The target was riboflavin synthase from Photobacterium leiognathi, the enzyme that catalyses the last step of riboflavin biosynthesis. Its binding site comprised the N-terminal residue, a glycine-containing loop and a largely helical region near the C-terminus. The binder was a helical miniprotein of 92 residues.

Target sequence: MFTGIIESIGNIGAIIRHNEDLSIVVNTNNLDISDVNIGDSIATNGVCLTVSKLLPSGYTADLSLETYKRTAFHSYRIGQEVNLEKAMLPTTRLGGHLVSGHVDGVGEVIEFKRNGRAINIWVAVPVQLKKYLSEKGSVTIDGISLTINAVYQNVIKLTIVPHTLAETNLVNINIDKKVNVEIDMMARYLEKLIKVDRYESEKTSNVSMDLERYGFIS

Starting binder sequence: PSNAESIKAYFESPDNQEMIRELISFTREVYRVYMAMFESGRKYTKEEIEFMLRTLYQLRPIHRILLKYSDNPEAREALRMVEELLEIAESL

Modelled complex:
Amino acid sequence: MFTGIIESIGNIGAIIRHNEDLSIVVNTNNLDISDVNIGDSIATNGVCLTVSKLLPSGYTADLSLETYKRTAFHSYRIGQEVNLEKAMLPTTRLGGHLVSGHVDGVGEVIEFKRNGRAINIWVAVPVQLKKYLSEKGSVTIDGISLTINAVYQNVIKLTIVPHTLAETNLVNINIDKKVNVEIDMMARYLEKLIKVDRYESEKTSNVSMDLERYGFIS
Amino acid sequence: PSNAESIKAYFESPDNQEMIRELISFTREVYRVYMAMFESGRKYTKEEIEFMLRTLYQLRPIHRILLKYSDNPEAREALRMVEELLEIAESL
Repeated sequence: MFTGIIESIGNIGAIIRHNEDLSIVVNTNNLDISDVNIGDSIATNGVCLTVSKLLPSGYTADLSLETYKRTAFHSYRIGQEVNLEKAMLPTTRLGGHLVSGHVDGVGEVIEFKRNGRAINIWVAVPVQLKKYLSEKGSVTIDGISLTINAVYQNVIKLTIVPHTLAETNLVNINIDKKVNVEIDMMARYLEKLIKVDRYESEKTSNVSMDLERYGFIS
Repeated sequence: PSNAESIKAYFESPDNQEMIRELISFTREVYRVYMAMFESGRKYTKEEIEFMLRTLYQLRPIHRILLKYSDNPEAREALRMVEELLEIAESL
């Protein structure tokens, strides 16, 4: 489990295909991996990967063919920059939102514009994810926890503040960049459960008060 | 079929059953992580306490609704976990 606060930018050092899966080598650069053990999880551009081998410069992880095909990993080459976040520890600072590391789809950067020291970006997401995305809600892009500024059909507008830009792979953003998208799991669960409950029990105000307080609207 | 039977059938679909299993697994992971944080004895900022409370206030109504329409023992245990975590976090 992760927070979507990126700890370092690494890169893909090798991609090794096997008959039924892949192995990848990730160079971790400035990420401190001295506390990482084999079997630990590291989010790599938002994909939860299990460390299979520790190297002086990074780690090796196994990747299923399904995960490879369903994520932007399919388009990666050696040298691809990747956002890195270690799985939460008791000492982990809490920010962003809770991120599973299970990518829901691949989005595409369709536009970006400077806005002072920040950057606005527009990401087209798979149309089936649209119902889970709302203004002021959370979304994860390449493992980065971001607040949605606006929604236009299946396009989301995001504002990237200078610190996030400097500390993530968004520093090298380009139009048509493929990005891993994870929706907020709470938005998914609430969308499916609250709508059904409202149909049955329109008089239950206590649940509505909790949802309104913590930003869960219709 | 009754309205309640239609809602139960909705939750029994394969896609919704998978979502329910994922929700329960996620809630258990939140429990393990937050309990480890509380047992560590570290101090939390106001922002970190609000982060924890926000997560738990989201999970509580989700599990309450699920149990309204389902006899899922794992979801009942997950709600108990959320309520235990809330008791601790609200005391910080």

All structures and effects on binding described here were computed, and are best read as plausible estimates rather than measurements. Each variant was built on and compared with the best design so far, termed the template. Substitutions always refer to the binder.

## Variant 1: N3V/D15E/I65L

In the starting binder, N3 grazed target Y199 and E200, D15 had no stable partner, and I65 lay against target L193, D197 and V207. In the model, N3V/D15E/I65L seemed inconsequential for binding, and was not retained. V3 reached target Y199, K203 and V207, and E15 formed a salt bridge with target K192, but L65 lost target V207. Gains and losses may have cancelled.

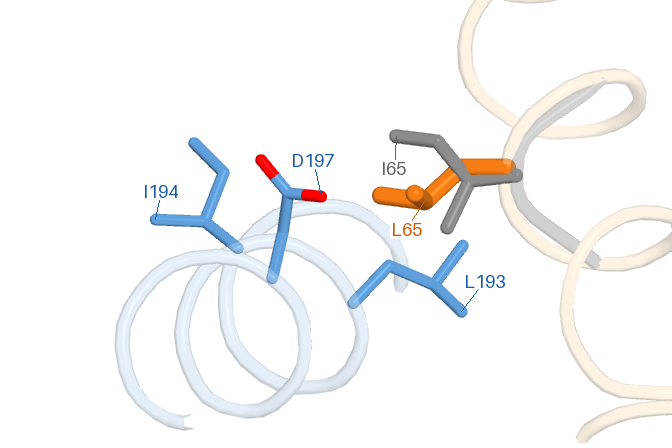
I65L, with the old binder laid onto the new pose, showing the old side chain in gray, the new in orange and target L193, I194 and D197 in blue. Throughout, dashed lines are the polar contacts of just the one model drawn; the description keeps to bonds found in a majority of the models.

## Variant 2: N3E/N16V

N3 lay at the edge of target Y199 and E200, while N16 hydrogen-bonded to target K192. N3E/N16V was expected to raise affinity, and the variant became the template. Neither new residue made a steady contact, but target K192 now formed a salt bridge with binder D15 and a backbone hydrogen bond with binder Y10. Removing N16 may have freed the lysine for these partners, although neither substitution was tested alone.

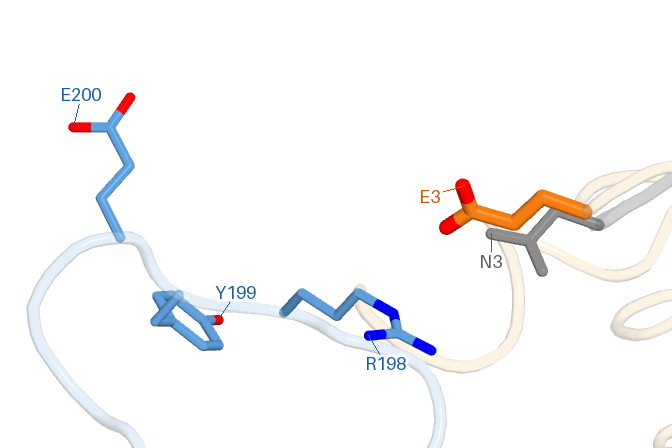
N3E beside target R198, Y199 and E200.

## Variant 3: F11M/K43E/I65L

F11 rested on target L193 and V196, K43 brushed target R93, and I65 contacted target L193, D197 and Y214. For F11M/K43E/I65L, the prediction was slightly improved affinity, and all three were carried forward. L65 added target I194, M11 touched its partners only lightly, and E43 had no stable contact. Removing a positive charge near target R93 may have helped.

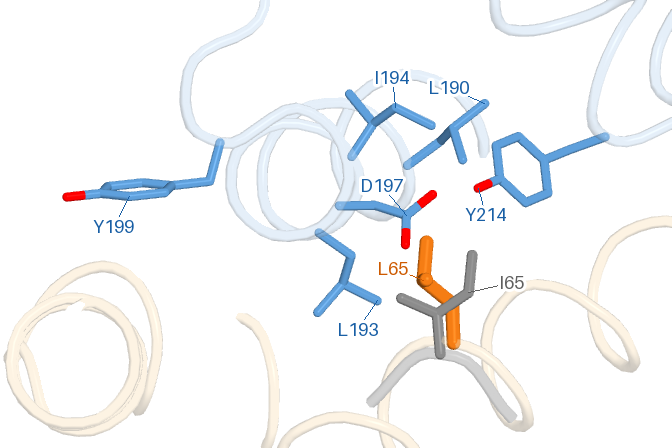
I65L among target L190, L193, I194, D197, Y199 and Y214.

## Variant 4: D15E/M19F

In helix 2, D15 paired with target K192, and M19 lay against target Y189, K192 and L193. When modelled in the template, D15E/M19F appeared unfavorable to binding. Both positions kept their partners, but binder I7 lost target V196 and binder Y10 lost its backbone hydrogen bond. A rigid ring replacing flexible methionine may have displaced helix 1.

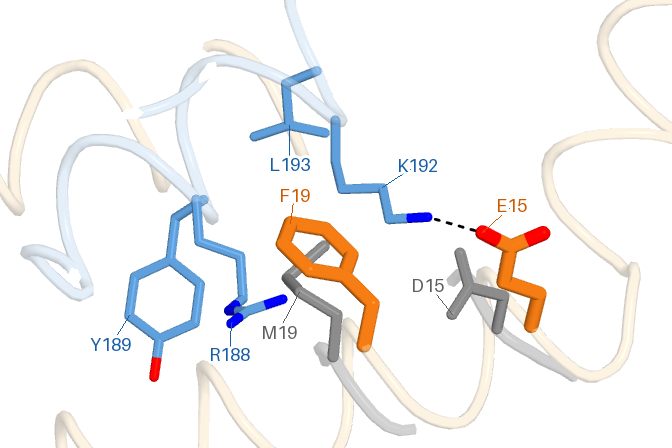
M19F and D15E with target R188, Y189, K192 and L193.

## Variant 5: T45E/P61W

Loop residue T45 and helix 3 residue P61 made only marginal contact with target R93 and Y214, respectively. T45E/P61W was expected to leave affinity intact, and the template stood. W61 spread across target L190, D210, L211, Y214 and F216, but the loss of polar contacts elsewhere, including the salt bridge of binder D15, perhaps offset this packing.

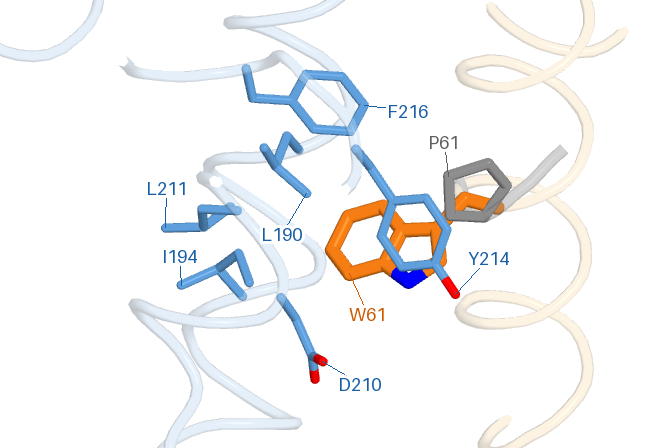
P61W among target L190, I194, D210, L211, Y214 and F216.

## Variant 6: D15E/E22Y/E48I

D15 paired with target K192, and E22 grazed target R188 and Y189. E48 formed a salt bridge with target R93 and a hydrogen bond to the backbone of target L94. For D15E/E22Y/E48I, predicted affinity was greatly weakened. The complex could not be modelled reliably, so new contacts were unknown. One possible cause was that an isoleucine side chain can make neither polar interaction of E48.

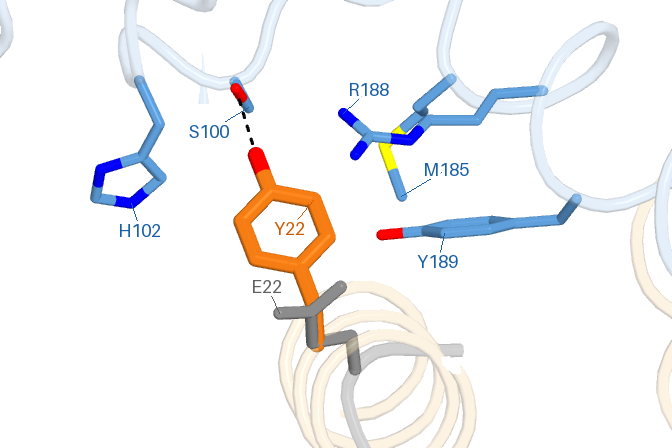
E22Y with target S100, H102, M185, R188 and Y189.

## Variant 7: T45Y/E48F/Y69H

T45 brushed target R93, E48 held target R93 and L94, and Y69 contacted target V196 and hydrogen-bonded to target D197. T45Y/E48F/Y69H seemed strongly unfavorable to computed binding. Y45 remained peripheral and H69 kept the hydrogen bond, whereas F48 retained only packing against target L94. The lost polar interactions at position 48 were again a plausible cause.

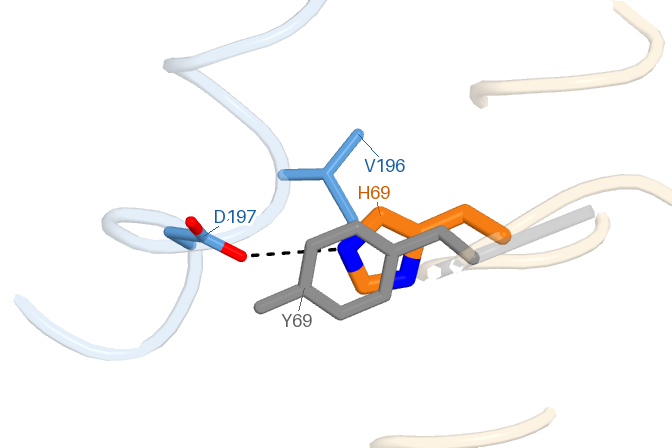
Y69H beside target V196 and D197.

## Variant 8: S6I/R42Q

S6 lay against target Y199, while R42 hydrogen-bonded to the backbone of target T91 and T92, close to the like charge of target R93. S6I/R42Q was expected to leave affinity unchanged, and was not adopted. I6 kept the same partner, but Q42 only skimmed the target loop. Relief of charge repulsion may have compensated for the missing hydrogen bonds.

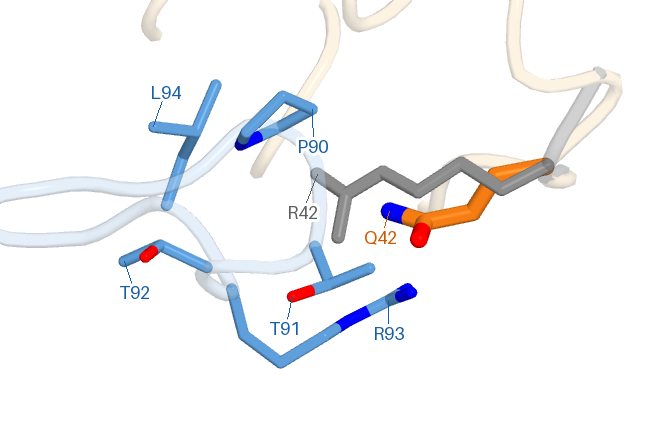
R42Q beside target P90, T91, T92, R93 and L94.

## Variant 9: E3I/Y69M

In the template, E3 contacted target Y199, and Y69 lay on target V196 and D197, hydrogen-bonding to the latter. The prediction for E3I/Y69M was slightly weaker affinity. I3 added target V207 and M69 added target L193, but this nonpolar contact may not have repaid the loss of the tyrosine's hydrogen bond.

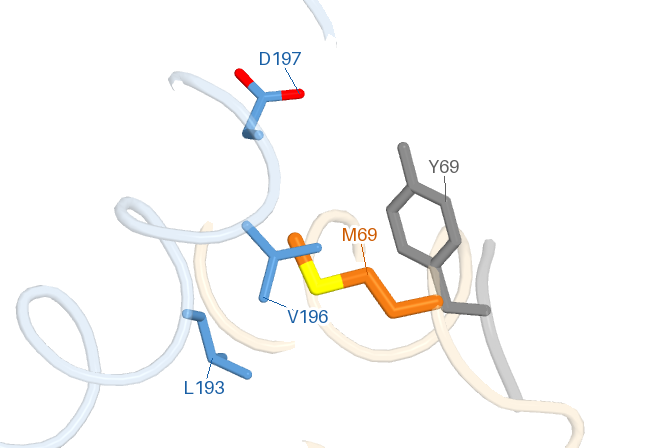
Y69M with target L193, V196 and D197.

## Variant 10: F51Q/P61W

F51 covered the target loop from L94 to L98, and P61 grazed target Y214. In the model, F51Q/P61W was probably unfavorable to binding. Q51 hydrogen-bonded to the backbone of target G95 but lost G96, H97 and L98, while W61 again packed broadly around target L211 and Y214. Since variant 5 had tolerated P61W, loss of the phenyl ring was the likelier liability.

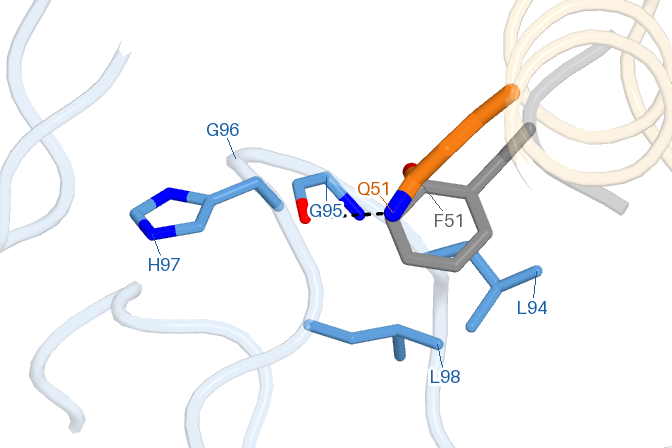
F51Q against target L94, G95, G96, H97 and L98.

## Variant 11: L23F/V30Y

In helix 2, L23 rested on target Y189 and V30 on target M1. L23F/V30Y was expected to lower affinity sharply. Both rings kept those partners and Y30 reached target L98, but binder F26 lost target M186 and binder V33 lost target M1. The added bulk may have disturbed a closely fitted helix face.

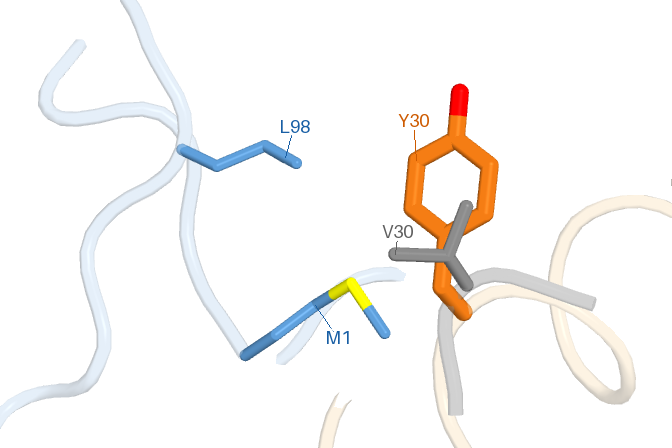
V30Y with target M1 and L98.

## Variant 12: E48D/T55N/V82I

E48 engaged target R93 and L94, T55 touched target L98, and V82 in helix 4 had no stable target contact. For E48D/T55N/V82I, predicted affinity stayed about the same, and the template was kept. N55 still touched target L98, and I82 remained unengaged. D48 lost the salt bridge but preserved the hydrogen bond to the backbone of target L94, suggesting that this bond mattered more.

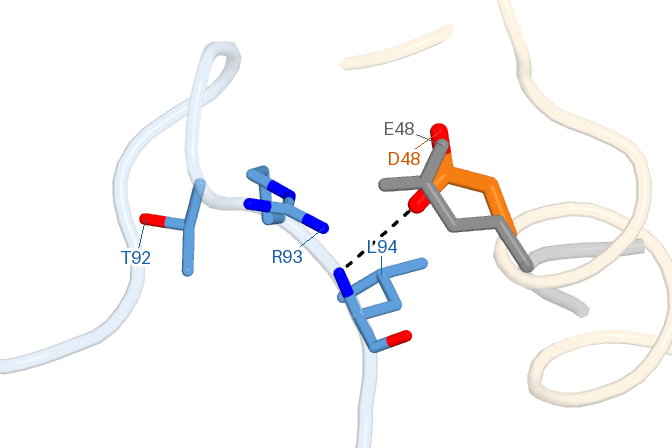
E48D beside target T92, R93 and L94.

## Variant 13: E3V/P61V

E3 lay against target Y199, and P61 scarcely reached target Y214. Placed in the template, E3V/P61V seemed favorable to predicted binding, and both substitutions were carried forward. V3 kept its partner, V61 settled on target Y214 and F216, and binder I7 regained target E200. Removing a negative charge near target E200 and replacing a proline within helix 3 could each have contributed.

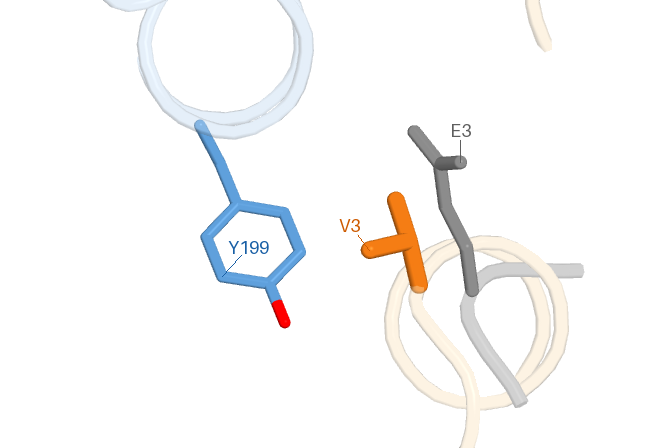
E3V beside target Y199.

## Variant 14: V33W/R42L/K68H

V33 contacted target M1 and M88, R42 hydrogen-bonded to the backbone of target P90 and T92, and K68 formed salt bridges with target D197 and E200. V33W/R42L/K68H was expected to lower affinity. W33 exchanged target M1 for L94, L42 packed without hydrogen bonds, and H68 disengaged. Because variant 8 had tolerated losing R42, the broken salt bridges or the bulky tryptophan seemed likelier causes.

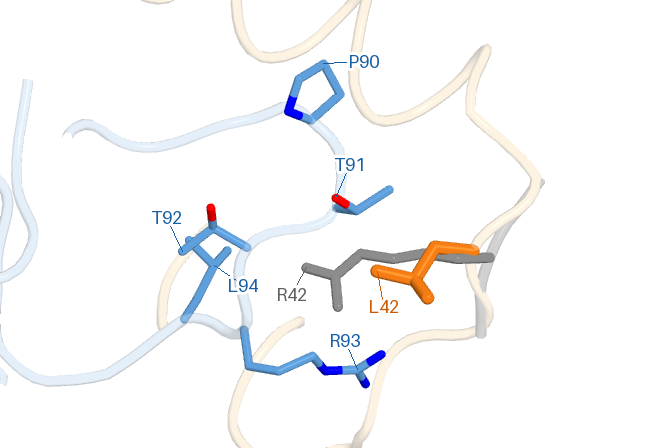
R42L beside target P90, T91, T92, R93 and L94.

## Variant 15: S6T/Q58K

S6 touched target Y199, and Q58 lay against target M186 and F216. The prediction for S6T/Q58K left affinity as it was, and neither was retained. T6 kept its partner, while K58 held only target M186, suggesting that contact with target F216 from this position was dispensable.

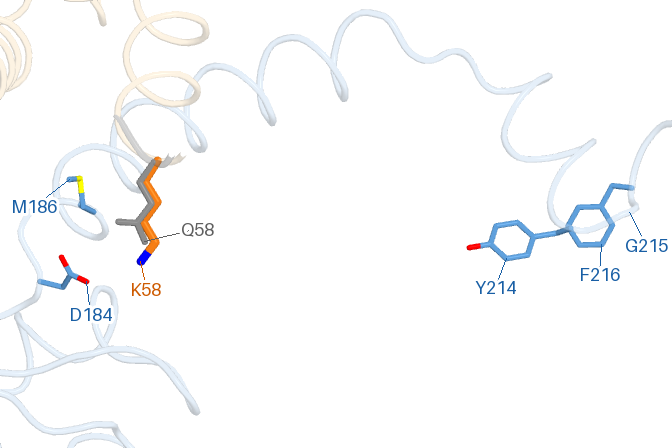
Q58K among target D184, M186, Y214, G215 and F216.

## Variant 16: L23Y/E29Y

L23 contacted target Y189, and E29 contacted target M1. When modelled, L23Y/E29Y appeared unfavorable to binding. Both tyrosines kept these partners, but in helix 3, binder T55 lost target L98 and binder Q58 lost target F216. As in variant 11, larger side chains on helix 2 may have altered how the binder was seated.

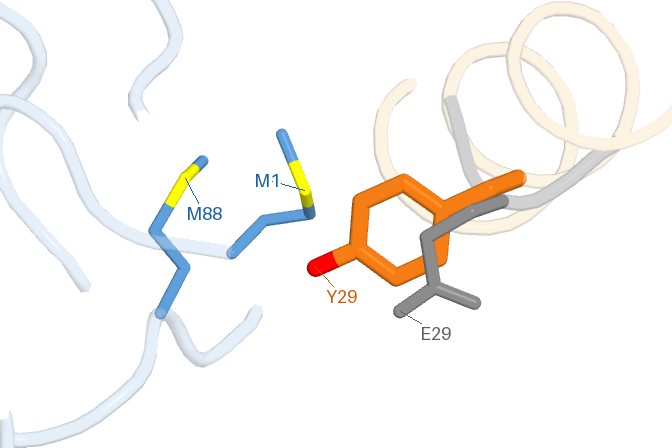
E29Y with target M1 and M88.

## Variant 17: V3P/V61F

V3 rested on target Y199, and V61 on target Y214 and F216. V3P/V61F was expected to leave affinity intact, so the valines stayed. P3 kept its contact and F61 added target L190, but binder L65 lost target D197 and binder K68 lost its bridge to target E200. Extra bulk at position 61 apparently offered little net benefit.

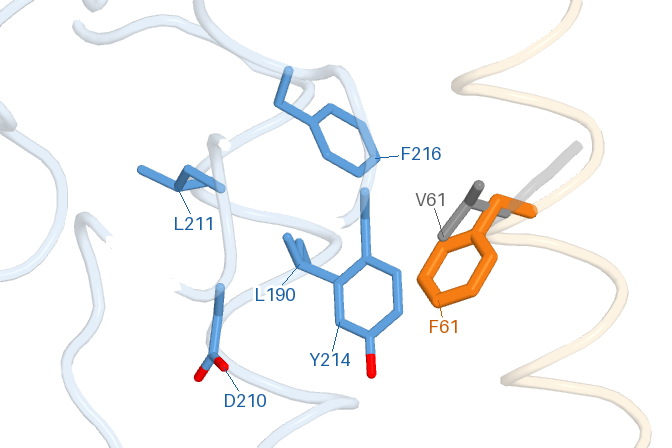
V61F among target L190, D210, L211, Y214 and F216.

## Variant 18: S6V/V16A/L59D

S6 touched target Y199, V16 brushed target K192, and L59 lay against target M186. For S6V/V16A/L59D, the prediction was weaker affinity. V6 added target L211 and F216, A16 had no steady partner, and binder Y10 lost its hold on target K192. D59 remained against target M186, where the cost of desolvating a carboxylate beside a nonpolar side chain may have explained the decline.

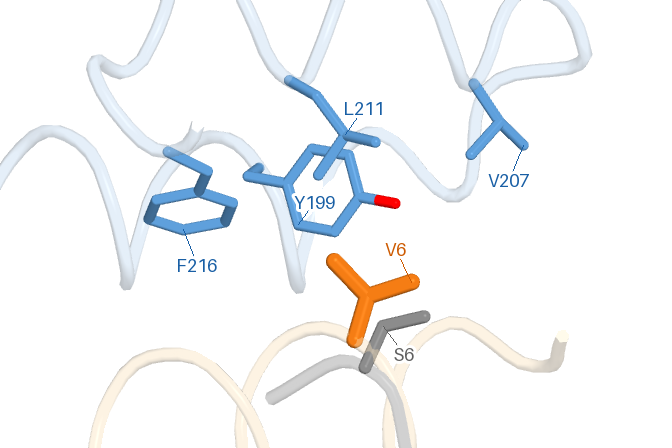
S6V with target Y199, V207, L211 and F216, the old binder laid onto the new pose.

## The preferred design and its interface

Variant 13 was the best design overall, with predicted binding far better than that of the starting binder. Its net substitutions were N3V/F11M/N16V/K43E/P61V/I65L, and its interface was modelled with confidence.

Final binder sequence: PSVAESIKAYMESPDVQEMIRELISFTREVYRVYMAMFESGREYTKEEIEFMLRTLYQLRVIHRLLLKYSDNPEAREALRMVEELLEIAESL

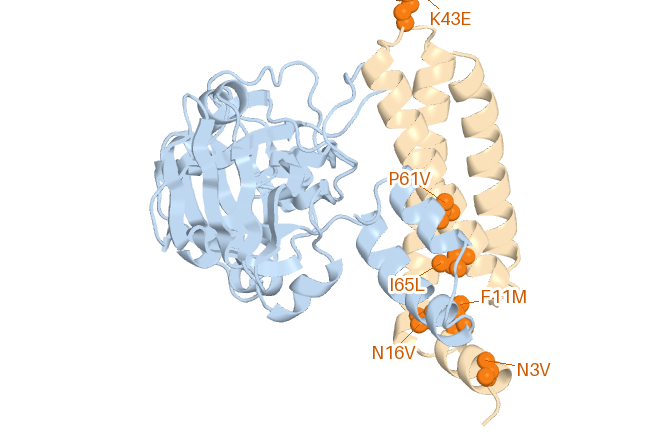
The final complex, with the target in pale blue, the binder in pale orange and side chains differing from the start as orange spheres.

The predictions favored a mostly nonpolar binder face with selected polar anchors. Aromatic F51 covered the target loop from L94 to L98, and F26 spanned target M1, L98, M185, M186 and Y189. Aliphatic side chains at binder positions 19, 23, 59, 62 and 65 lined the target helix from M186 to D197, while valine sufficed at positions 3 and 61. The favored polar groups were a carboxylate at position 48 for the backbone of target L94, Y10 for the backbone of target K192, and K68 and Y69 for target D197 and E200.

The predictions disfavored designs with nonpolar residues at binder position 48, aspartate at 59, aromatic replacements at 19, 23, 29, 30 or 33, and probably loss of the ring at 51. Because substitutions were always combined, these assignments remained inferences. Overall, preserving the fit of helix 2 and the polar anchors appeared to serve predicted binding better than adding bulk.